The target is UPF0738 protein NG54_10850 from Heyndrickxia ginsengihumi.

Target sequence: MRTKIMLNQSEVLENSLELYCDQPIAFSQLRPAGRMLVDSDECSFVYLTEDDKEYTYLYLPTEIWHDLQQALKHHKNVVAVSKNERLELLDFHEEMDYLISNIEGNSNYGEEFVAKVEAIFLAKTNE

Starting nanobody, numbered sequentially rather than by an antibody scheme: EVQLVESGGGLVQAGGSLRLSCVASGINLVNLALAWYRQPPGNERDWVATILHRSIEYADSVKGRFTVSRDNAKNTLYLQMNSLEPEDTATYYCWDMLRDIWGQGTLVTVSS

A model of the two together, with the target as the first chain:
């Protein structure tokens, strides 16, 4: 069985970006895998975590992308949070930079998805 | 729809080499998190390698002998198998980890 967790809420803090889920999650039982994927069908970035047996997929949907862009721009630590449990998403910046560069101009991901990524993550700051 | 089709299996002598292919359709490889598994006759599926975008990990039993590569233009993942041994005899499967989709498998038989 594939476990997917939607991190559909976020808060930008001074030194971190906190990501939240609607349901309680035992993040202390998970390890960050330091790897990310794209799910263009769900218009989401996906961060992999694991326990002793399986991967758990942390989905980063468009609802939080503005805050993700802020975290990338300001080099904030990205942390998944549930109650008092925290999971730092290791290698998040390196993985996101790689994914964004691979998506840019790449119609293999689908035109709508590419356009959303470019608009939010590659927009010029000279505005 | 995602489809995975393995090919390139066959009979090979011990010490030989063989290259397997996994052709993905319905999505391109840039969306794939793939793994290679193998199922020896009458046994459970054993993990061989995991491919997550740009990172690749191998089972200890195949390190140094097996290499994963890809050709994005052909939407194809390869498994190069060198220094084959009779214990490598198995049906080899690729697996889309995100969608939980398996290919039909390709049989590799290594004769002593």
């Amino acid at each position: 069985m594939r476990t997917k967790i939607m991190l559909n809420q976020s808060e930008v803090l001074e030194n971190s970006l906190e990501l939240y889920c609607d349901q309680p999650i035992a993040f202390s039982q998970l390890r960050p895998a330091g790897r990310m994927l794209v799910d263009s069908d769900e218009c989401s970035f996906v961060y992999l975590t694991e326990d002793d047996k399986e991967y758990t997929y942390l989905y980063l949907p468009t609802e939080i992308w503005h805050d993700l862009q802020q975290a990338l721009k300001h080099h904030k630590n990205v942390v998944a949070v549930s109650k008092n449990e925290r999971l730092e998403l290791l290698d998040f910046h390196e993985e996101m930079d790689y994914l964004i560069s691979n998506i840019e101009g790449n119609s293999n991901y689908g035109e709508e998805f590419v356009a959303k990524v470019e608009a939010i993550f590659l927009a010029k700051t000279n505005e | 729809e995602v489809q995975l089709v393995e090919s390139g299996g066959g009979l090979v002598q011990a010490g030989g080499s063989l290259r397997l292919s996994c052709v993905a359709s319905g999505i391109n490889l840039v969306n794939l998190a793939l793994a290679w598994y193998r199922q020896p006759p009458g046994n459970e599926r054993d993990w061989v390698a995991t491919i997550l975008h740009r990172s690749i990990e191998y089972a200890d039993s195949v390190k140094g002998r097996f290499t994963v590569s890809r050709d994005n233009a052909k939407n194809t993942l390869y498994l190069q198998m060198n220094s084959l041994e009779p214990e490598d005899t198995a049906t080899y499967y690729c697996w889309d980890m995100l969608r939980d989709i398996w290919g039909q498998g390709t049989l590799v038989t290594v004769s002593s």

Every structure and outcome here is a prediction, and none rests on measurement.

Trial 1, L52P, versus the starting baseline: the variant is predicted to bind weaker. The binder's Leu52, in CDR2, packs against Leu48 on a target strand. With proline there, no reliable complex emerges. Its ring may shorten the nonpolar reach or distort the loop.

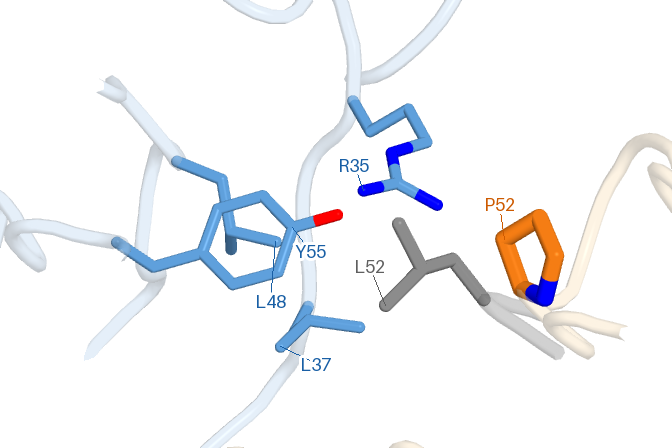
L52P near target Arg35, Leu37, Leu48 and Tyr55, with the old side chain gray, the new one orange and target residues blue. Here and below, any dashes link polar atoms that lie close in one sampled model; the discussion ignores those that don't recur across predictions.

Trial 2, N28R/T50S/R54S on the target: probable impairment. In the baseline, CDR1's Asn28 hydrogen-bonds to the backbone of target Asn108, and CDR2's Arg54 pairs with target Glu95 and lies against Tyr98. Binder Thr50 has no lasting contact. The variant's placement is uncertain, and although losing the salt bridge could hurt, no single change can be blamed.

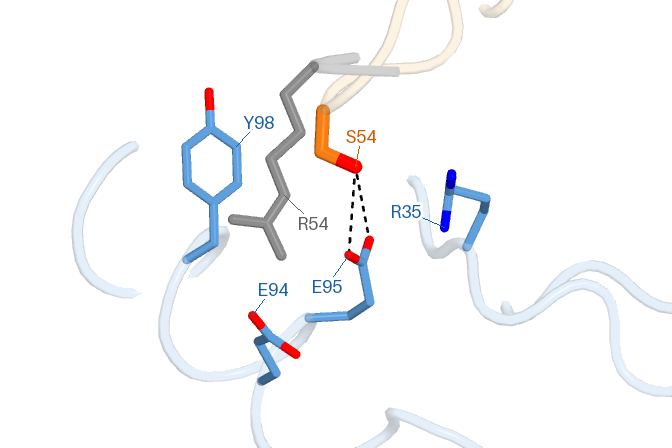
R54S with target Arg35, Glu94, Glu95 and Tyr98.

In trial 3, introducing N31I into CDR1 improves the predicted affinity. Asn31 hydrogen-bonds to target Ser40 and touches Tyr109, while isoleucine keeps only the tyrosine contact. Binder Glu57 gains a salt bridge to target Arg35, but binder Val30, Met97 and Arg99 lose polar links. A nonpolar side chain may suit the aromatic ring well enough to outweigh those losses. N31I joins the baseline.

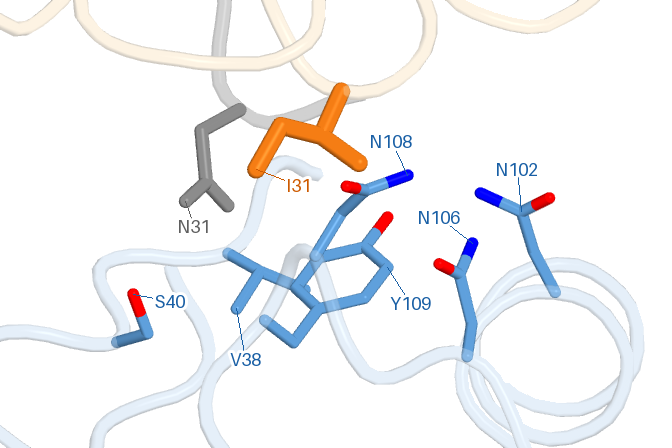
N31I with target Val38, Ser40, Asn102, Asn106, Asn108 and Tyr109.

In trial 4, the modelled grip of the M97R variant loosens sharply. Met97, in CDR3, rests on target Tyr55 and makes a backbone hydrogen bond to Tyr57. The arginine variant finds no dependable binding position, perhaps because these strand residues offer its charge no partner.

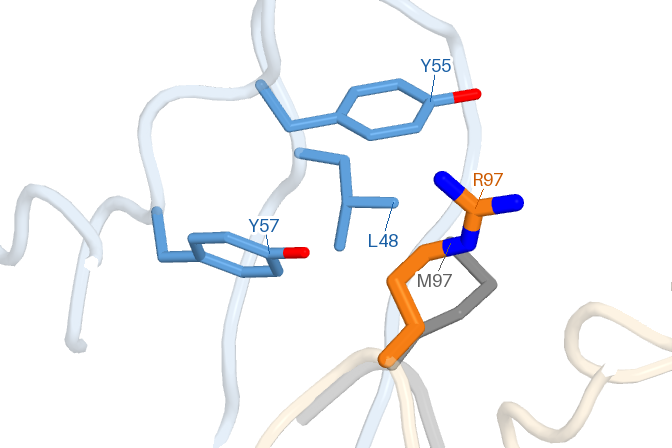
M97R with target Leu48, Tyr55 and Tyr57.

Trial 5 sets N28M against the baseline: predicted binding is weaker. Both asparagine and methionine touch target Asn108, so the contacts leave the decline unexplained.

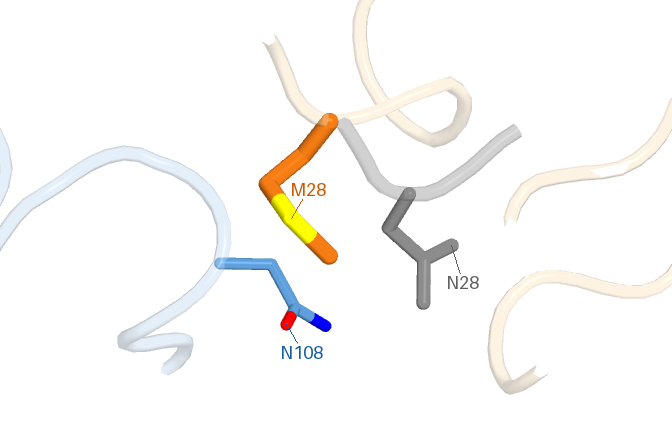
N28M with target Asn108.

Trial 6, L52I on the target: a probable wash. Binder Leu52 now lies against target Arg35, and its isomer does the same. Binder His53 gains a hydrogen bond to the target's Met36 backbone while Glu57 loses its salt bridge, possibly an even trade. The baseline keeps leucine.

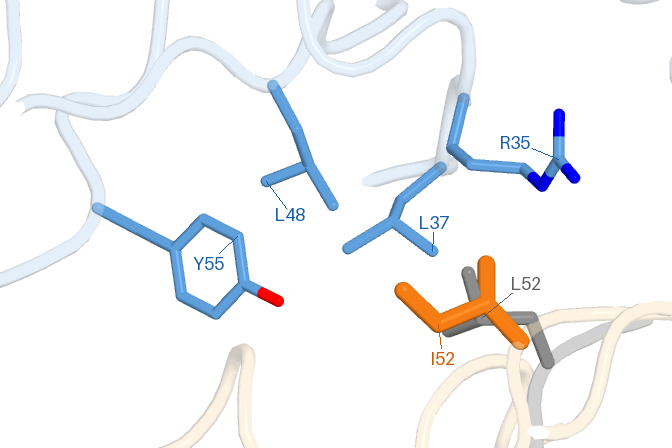
L52I with target Arg35, Leu37, Leu48 and Tyr55.

In trial 7, N28P gives the binder a better computed affinity. Proline retains the contact with target Asn108, and backbone hydrogen bonds appear from binder His53 to target Tyr98 and from binder Met97 to target Arg2. Since methionine makes the same local contact without benefit, proline may help by restraining CDR1. It is carried forward.

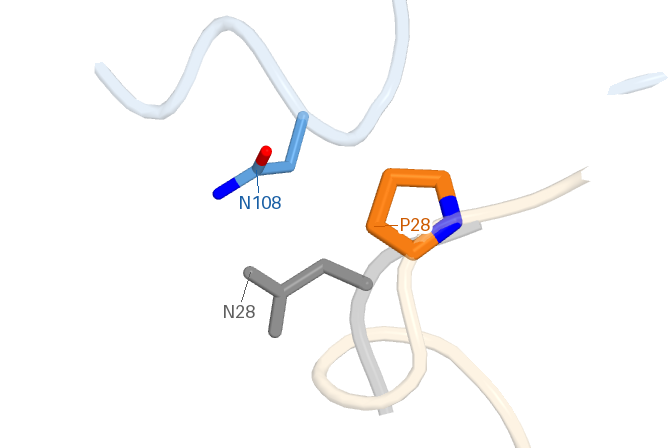
N28P with target Asn108.

In trial 8, the predicted hold of the E57D variant tightens. Both acids at this CDR2 position form a salt bridge with Arg35, on a target loop, and binder His53 now also hydrogen-bonds to target Tyr109. The shorter aspartate may hold the charge pair with less flexibility, or seat the loop better. E57D enters the baseline.

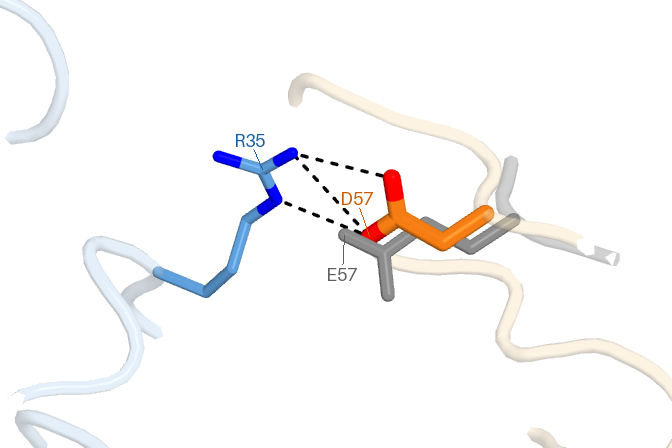
E57D with target Arg35.

Trial 9, H53N, versus the baseline: much weaker predicted binding. Binder His53 bridges target strand and helices, touching Leu37, Tyr98 and Leu99 and hydrogen-bonding to Tyr98, Tyr109 and the Val38 backbone. Asparagine keeps the Tyr98 and Leu99 packing but bonds instead to Glu95 and the Met36 backbone. Binder Val30 and Ile31 also leave target Asn108, suggesting that the smaller residue shifts the binder in this setting.

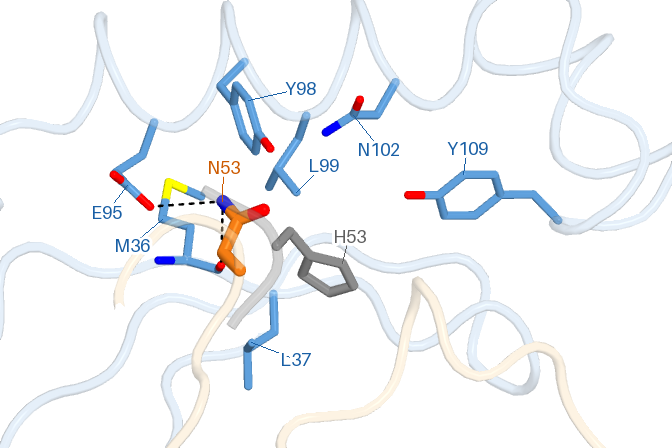
H53N with target Met36, Leu37, Glu95, Tyr98, Leu99, Asn102 and Tyr109.

Trial 10, W95Y on the target: probably little difference. The binder's Trp95, at the base of CDR3, lies against target Tyr55, whereas tyrosine only grazes target Arg2. That packing seems to contribute little, and the baseline retains tryptophan.

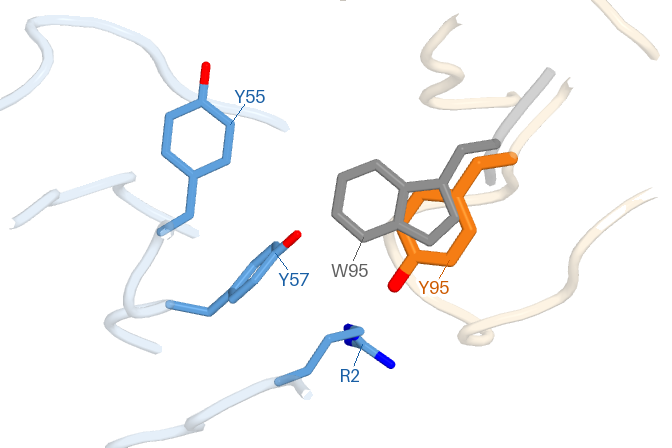
W95Y with target Arg2, Tyr55 and Tyr57.

In trial 11, introducing I31T/S55P/D100L badly compromises the predicted affinity. Thr31 preserves isoleucine's contacts with target Asn108 and Tyr109, and CDR3's Leu100 still touches target Arg2 while adding Met1. In CDR2, Pro55 gives up serine's hydrogen bond and packing with target Arg35, and binder Leu52 and His53 come away from target Leu37. Disruption of CDR2 is plausible, though the changes are not separated.

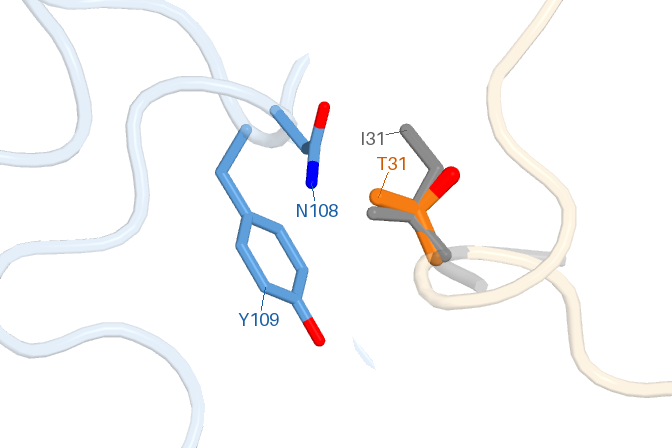
I31T with target Asn108 and Tyr109.

In trial 12, the computed grip of the I31N variant loosens greatly. Restoring asparagine keeps the contact with target Tyr109 but drops Asn108, and binder His53 loses its hydrogen bonds to target Val38 and Tyr109. Together with trial 3, this suggests that isoleucine here helps seat the neighboring loop as well as its own.

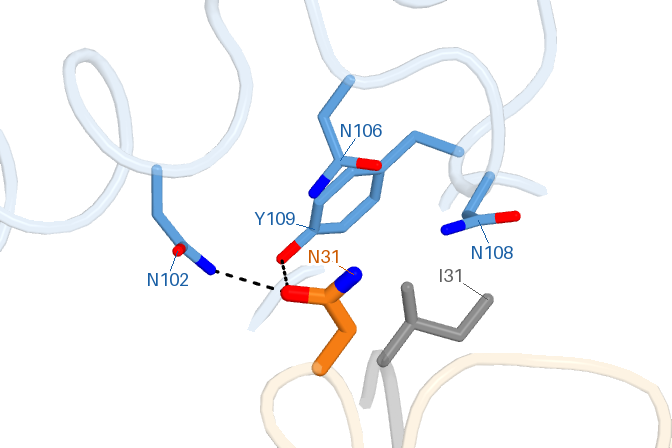
I31N with target Asn102, Asn106, Asn108 and Tyr109.

Trial 13 compares L52D/R54K/S55D with the baseline: the variant is expected to bind far more weakly. Binder Leu52 covers target Arg35 and Leu37, but aspartate merely brushes Arg35. Lys54 keeps none of arginine's contacts with the target's Glu94, Glu95 and Tyr98, and Asp55 loses serine's hold on Arg35. The added acids may be repelled by those glutamates, but any of the changes could contribute.

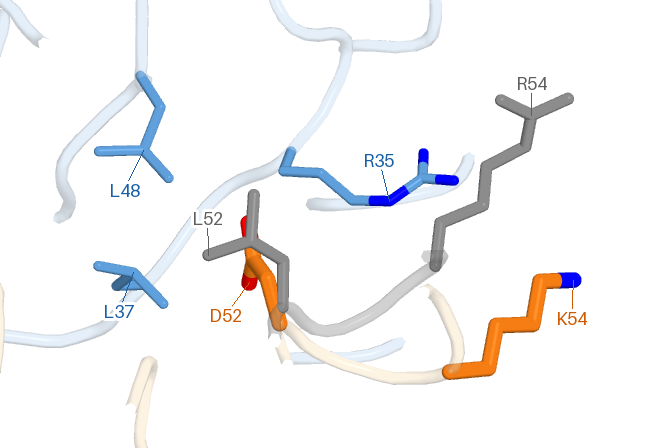
R54K and L52D with target Arg35, Leu37 and Leu48, the old binder laid onto the new pose.

Trial 14, L52F/M97K/L98S on the target: probable severe impairment. In the baseline, binder Leu98 touches target Asp39 and bonds through its backbone to Arg2, while Leu52 and Met97 supply nonpolar packing. No trustworthy arrangement is found for the variant. Lys97 recalls the charge introduced in trial 4, but a bulkier Phe52 or a smaller, polar Ser98 could also matter.

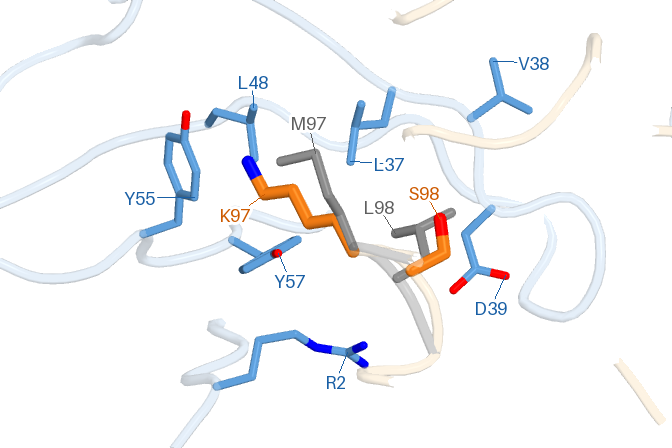
L98S and M97K with target Arg2, Leu37, Val38, Asp39, Leu48, Tyr55 and Tyr57, the variant laid onto the earlier design's pose.

In trial 15, putting R54H into the binder lowers its modelled affinity. Histidine keeps the contact with target Tyr98 but loses Glu94 and the Glu95 salt bridge, and binder His53 also sheds contacts. Although arginine sits near the like charge of target Arg35, its length and positive charge appear to suit this acidic helix better.

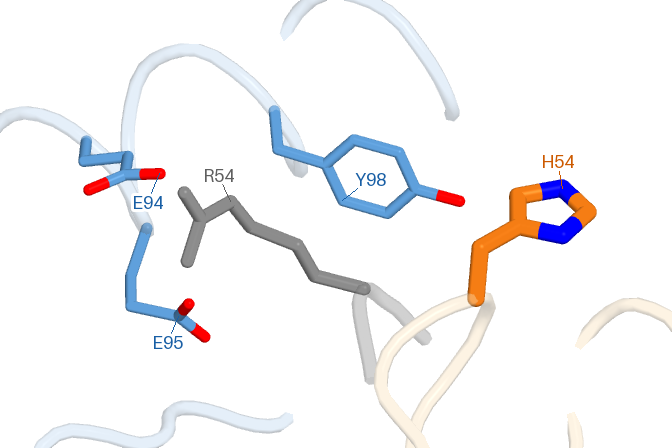
R54H with target Glu94, Glu95 and Tyr98.

In trial 16, the predicted hold of the L52K variant slackens markedly. The model cannot place it with confidence. Lysine would bring a positive charge to where leucine meets target Arg35 and Leu37, probably a poor match for both.

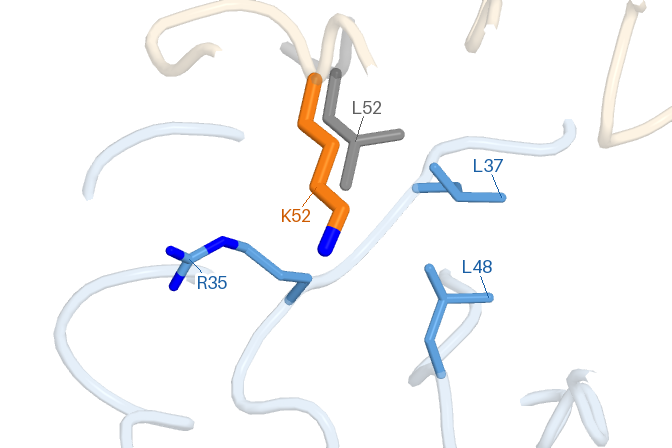
L52K with target Arg35, Leu37 and Leu48, the variant laid onto the earlier design's pose.

Trial 17, L52I/S55K/M97I, versus the baseline: tighter predicted binding. Ile52 preserves the packing on target Arg35 and Leu37. Ile97 keeps the Tyr55 contact and the backbone bond to Tyr57, though not the one to Arg2. Lys55 trades serine's hydrogen bond with Arg35 for salt bridges to target Glu94 and Glu95. These may drive the gain despite Arg35's nearby charge, but S55K is not tested alone. Binder His53 also leaves target Leu37 and moves its bond from the Val38 backbone to that of Met36. All these changes are kept.

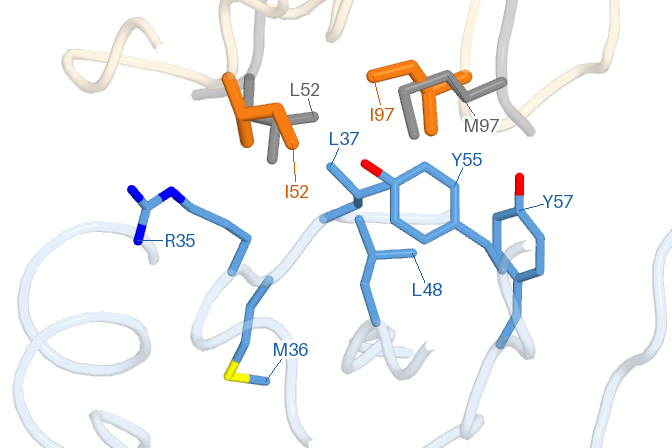
M97I and L52I with target Arg35, Met36, Leu37, Leu48, Tyr55 and Tyr57.

Trial 18, A33G/H53N/I56T on the target: likely a draw. In CDR1, Gly33 nearly gives up alanine's contact with target Leu37, while CDR2 position 56 has no stable contact either way. Asn53 loses target Leu99 but retains Tyr98 and the Met36 backbone bond. Histidine has already surrendered much of its earlier network, which may explain the contrast with trial 9. The baseline stands.

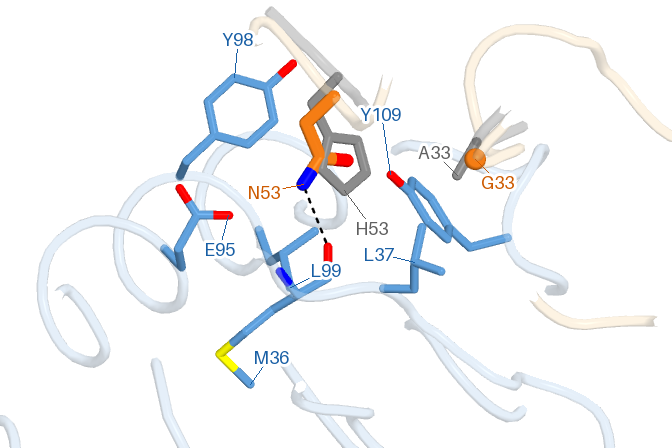
H53N and A33G with target Met36, Leu37, Glu95, Tyr98, Leu99 and Tyr109.

In trial 19, introducing V30E/A33G/H53N raises the predicted affinity. CDR1's Val30 hardly reaches target Asn108, whereas glutamate accepts hydrogen bonds from Asn102, Asn106 and Asn108. Gly33 and Asn53 behave as in trial 18, and binder Leu98 moves from target Leu37 to Val46 and Tyr57. Glu30 is the likeliest source of the gain, although the two trials also differ at position 56. These changes are adopted.

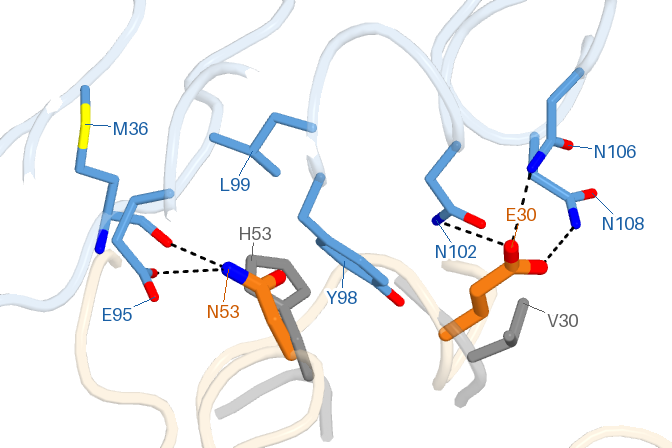
H53N and V30E with target Met36, Glu95, Tyr98, Leu99, Asn102, Asn106 and Asn108.

This variant is the best overall, with a confidently modelled interface and far better predicted binding than the start. It carries N28P/V30E/N31I/A33G/L52I/H53N/S55K/E57D/M97I.

Final sequence: EVQLVESGGGLVQAGGSLRLSCVASGIPLEILGLAWYRQPPGNERDWVATIINRKIDYADSVKGRFTVSRDNAKNTLYLQMNSLEPEDTATYYCWDILRDIWGQGTLVTVSS

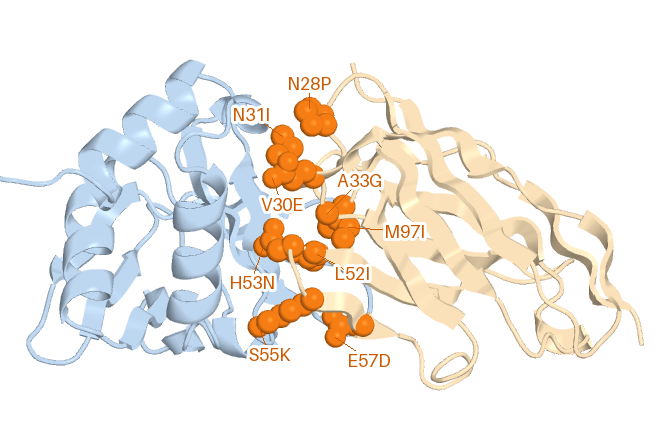
The final complex, target pale blue and binder pale orange, with side chains that differ from the start as orange spheres.

For this target, the predictions favor a CDR1 with proline at 28, isoleucine at 31 against target Asn108 and Tyr109, and probably glutamate at 30 to meet the target's asparagine cluster. In CDR2, they favor leucine or isoleucine at 52 over target Arg35 and Leu37, arginine at 54 and probably lysine at 55 facing target Glu94 and Glu95, and aspartate at 57 paired with Arg35. Position 53 lies against target Tyr98 and bonds to the strand backbone, with asparagine tolerated only in the later, multiply changed designs. In CDR3, the favored design has nonpolar residues at 97 and 98 against target Tyr55, Tyr57 and Val46, while 95 accepts tryptophan or tyrosine.

The predictions argue against positive charge at binder positions 52 and 97, proline at 52, methionine at 28, asparagine at 31 and histidine at 54. More tentatively, because they appear only in combinations, proline and aspartate at 55 are also disfavored.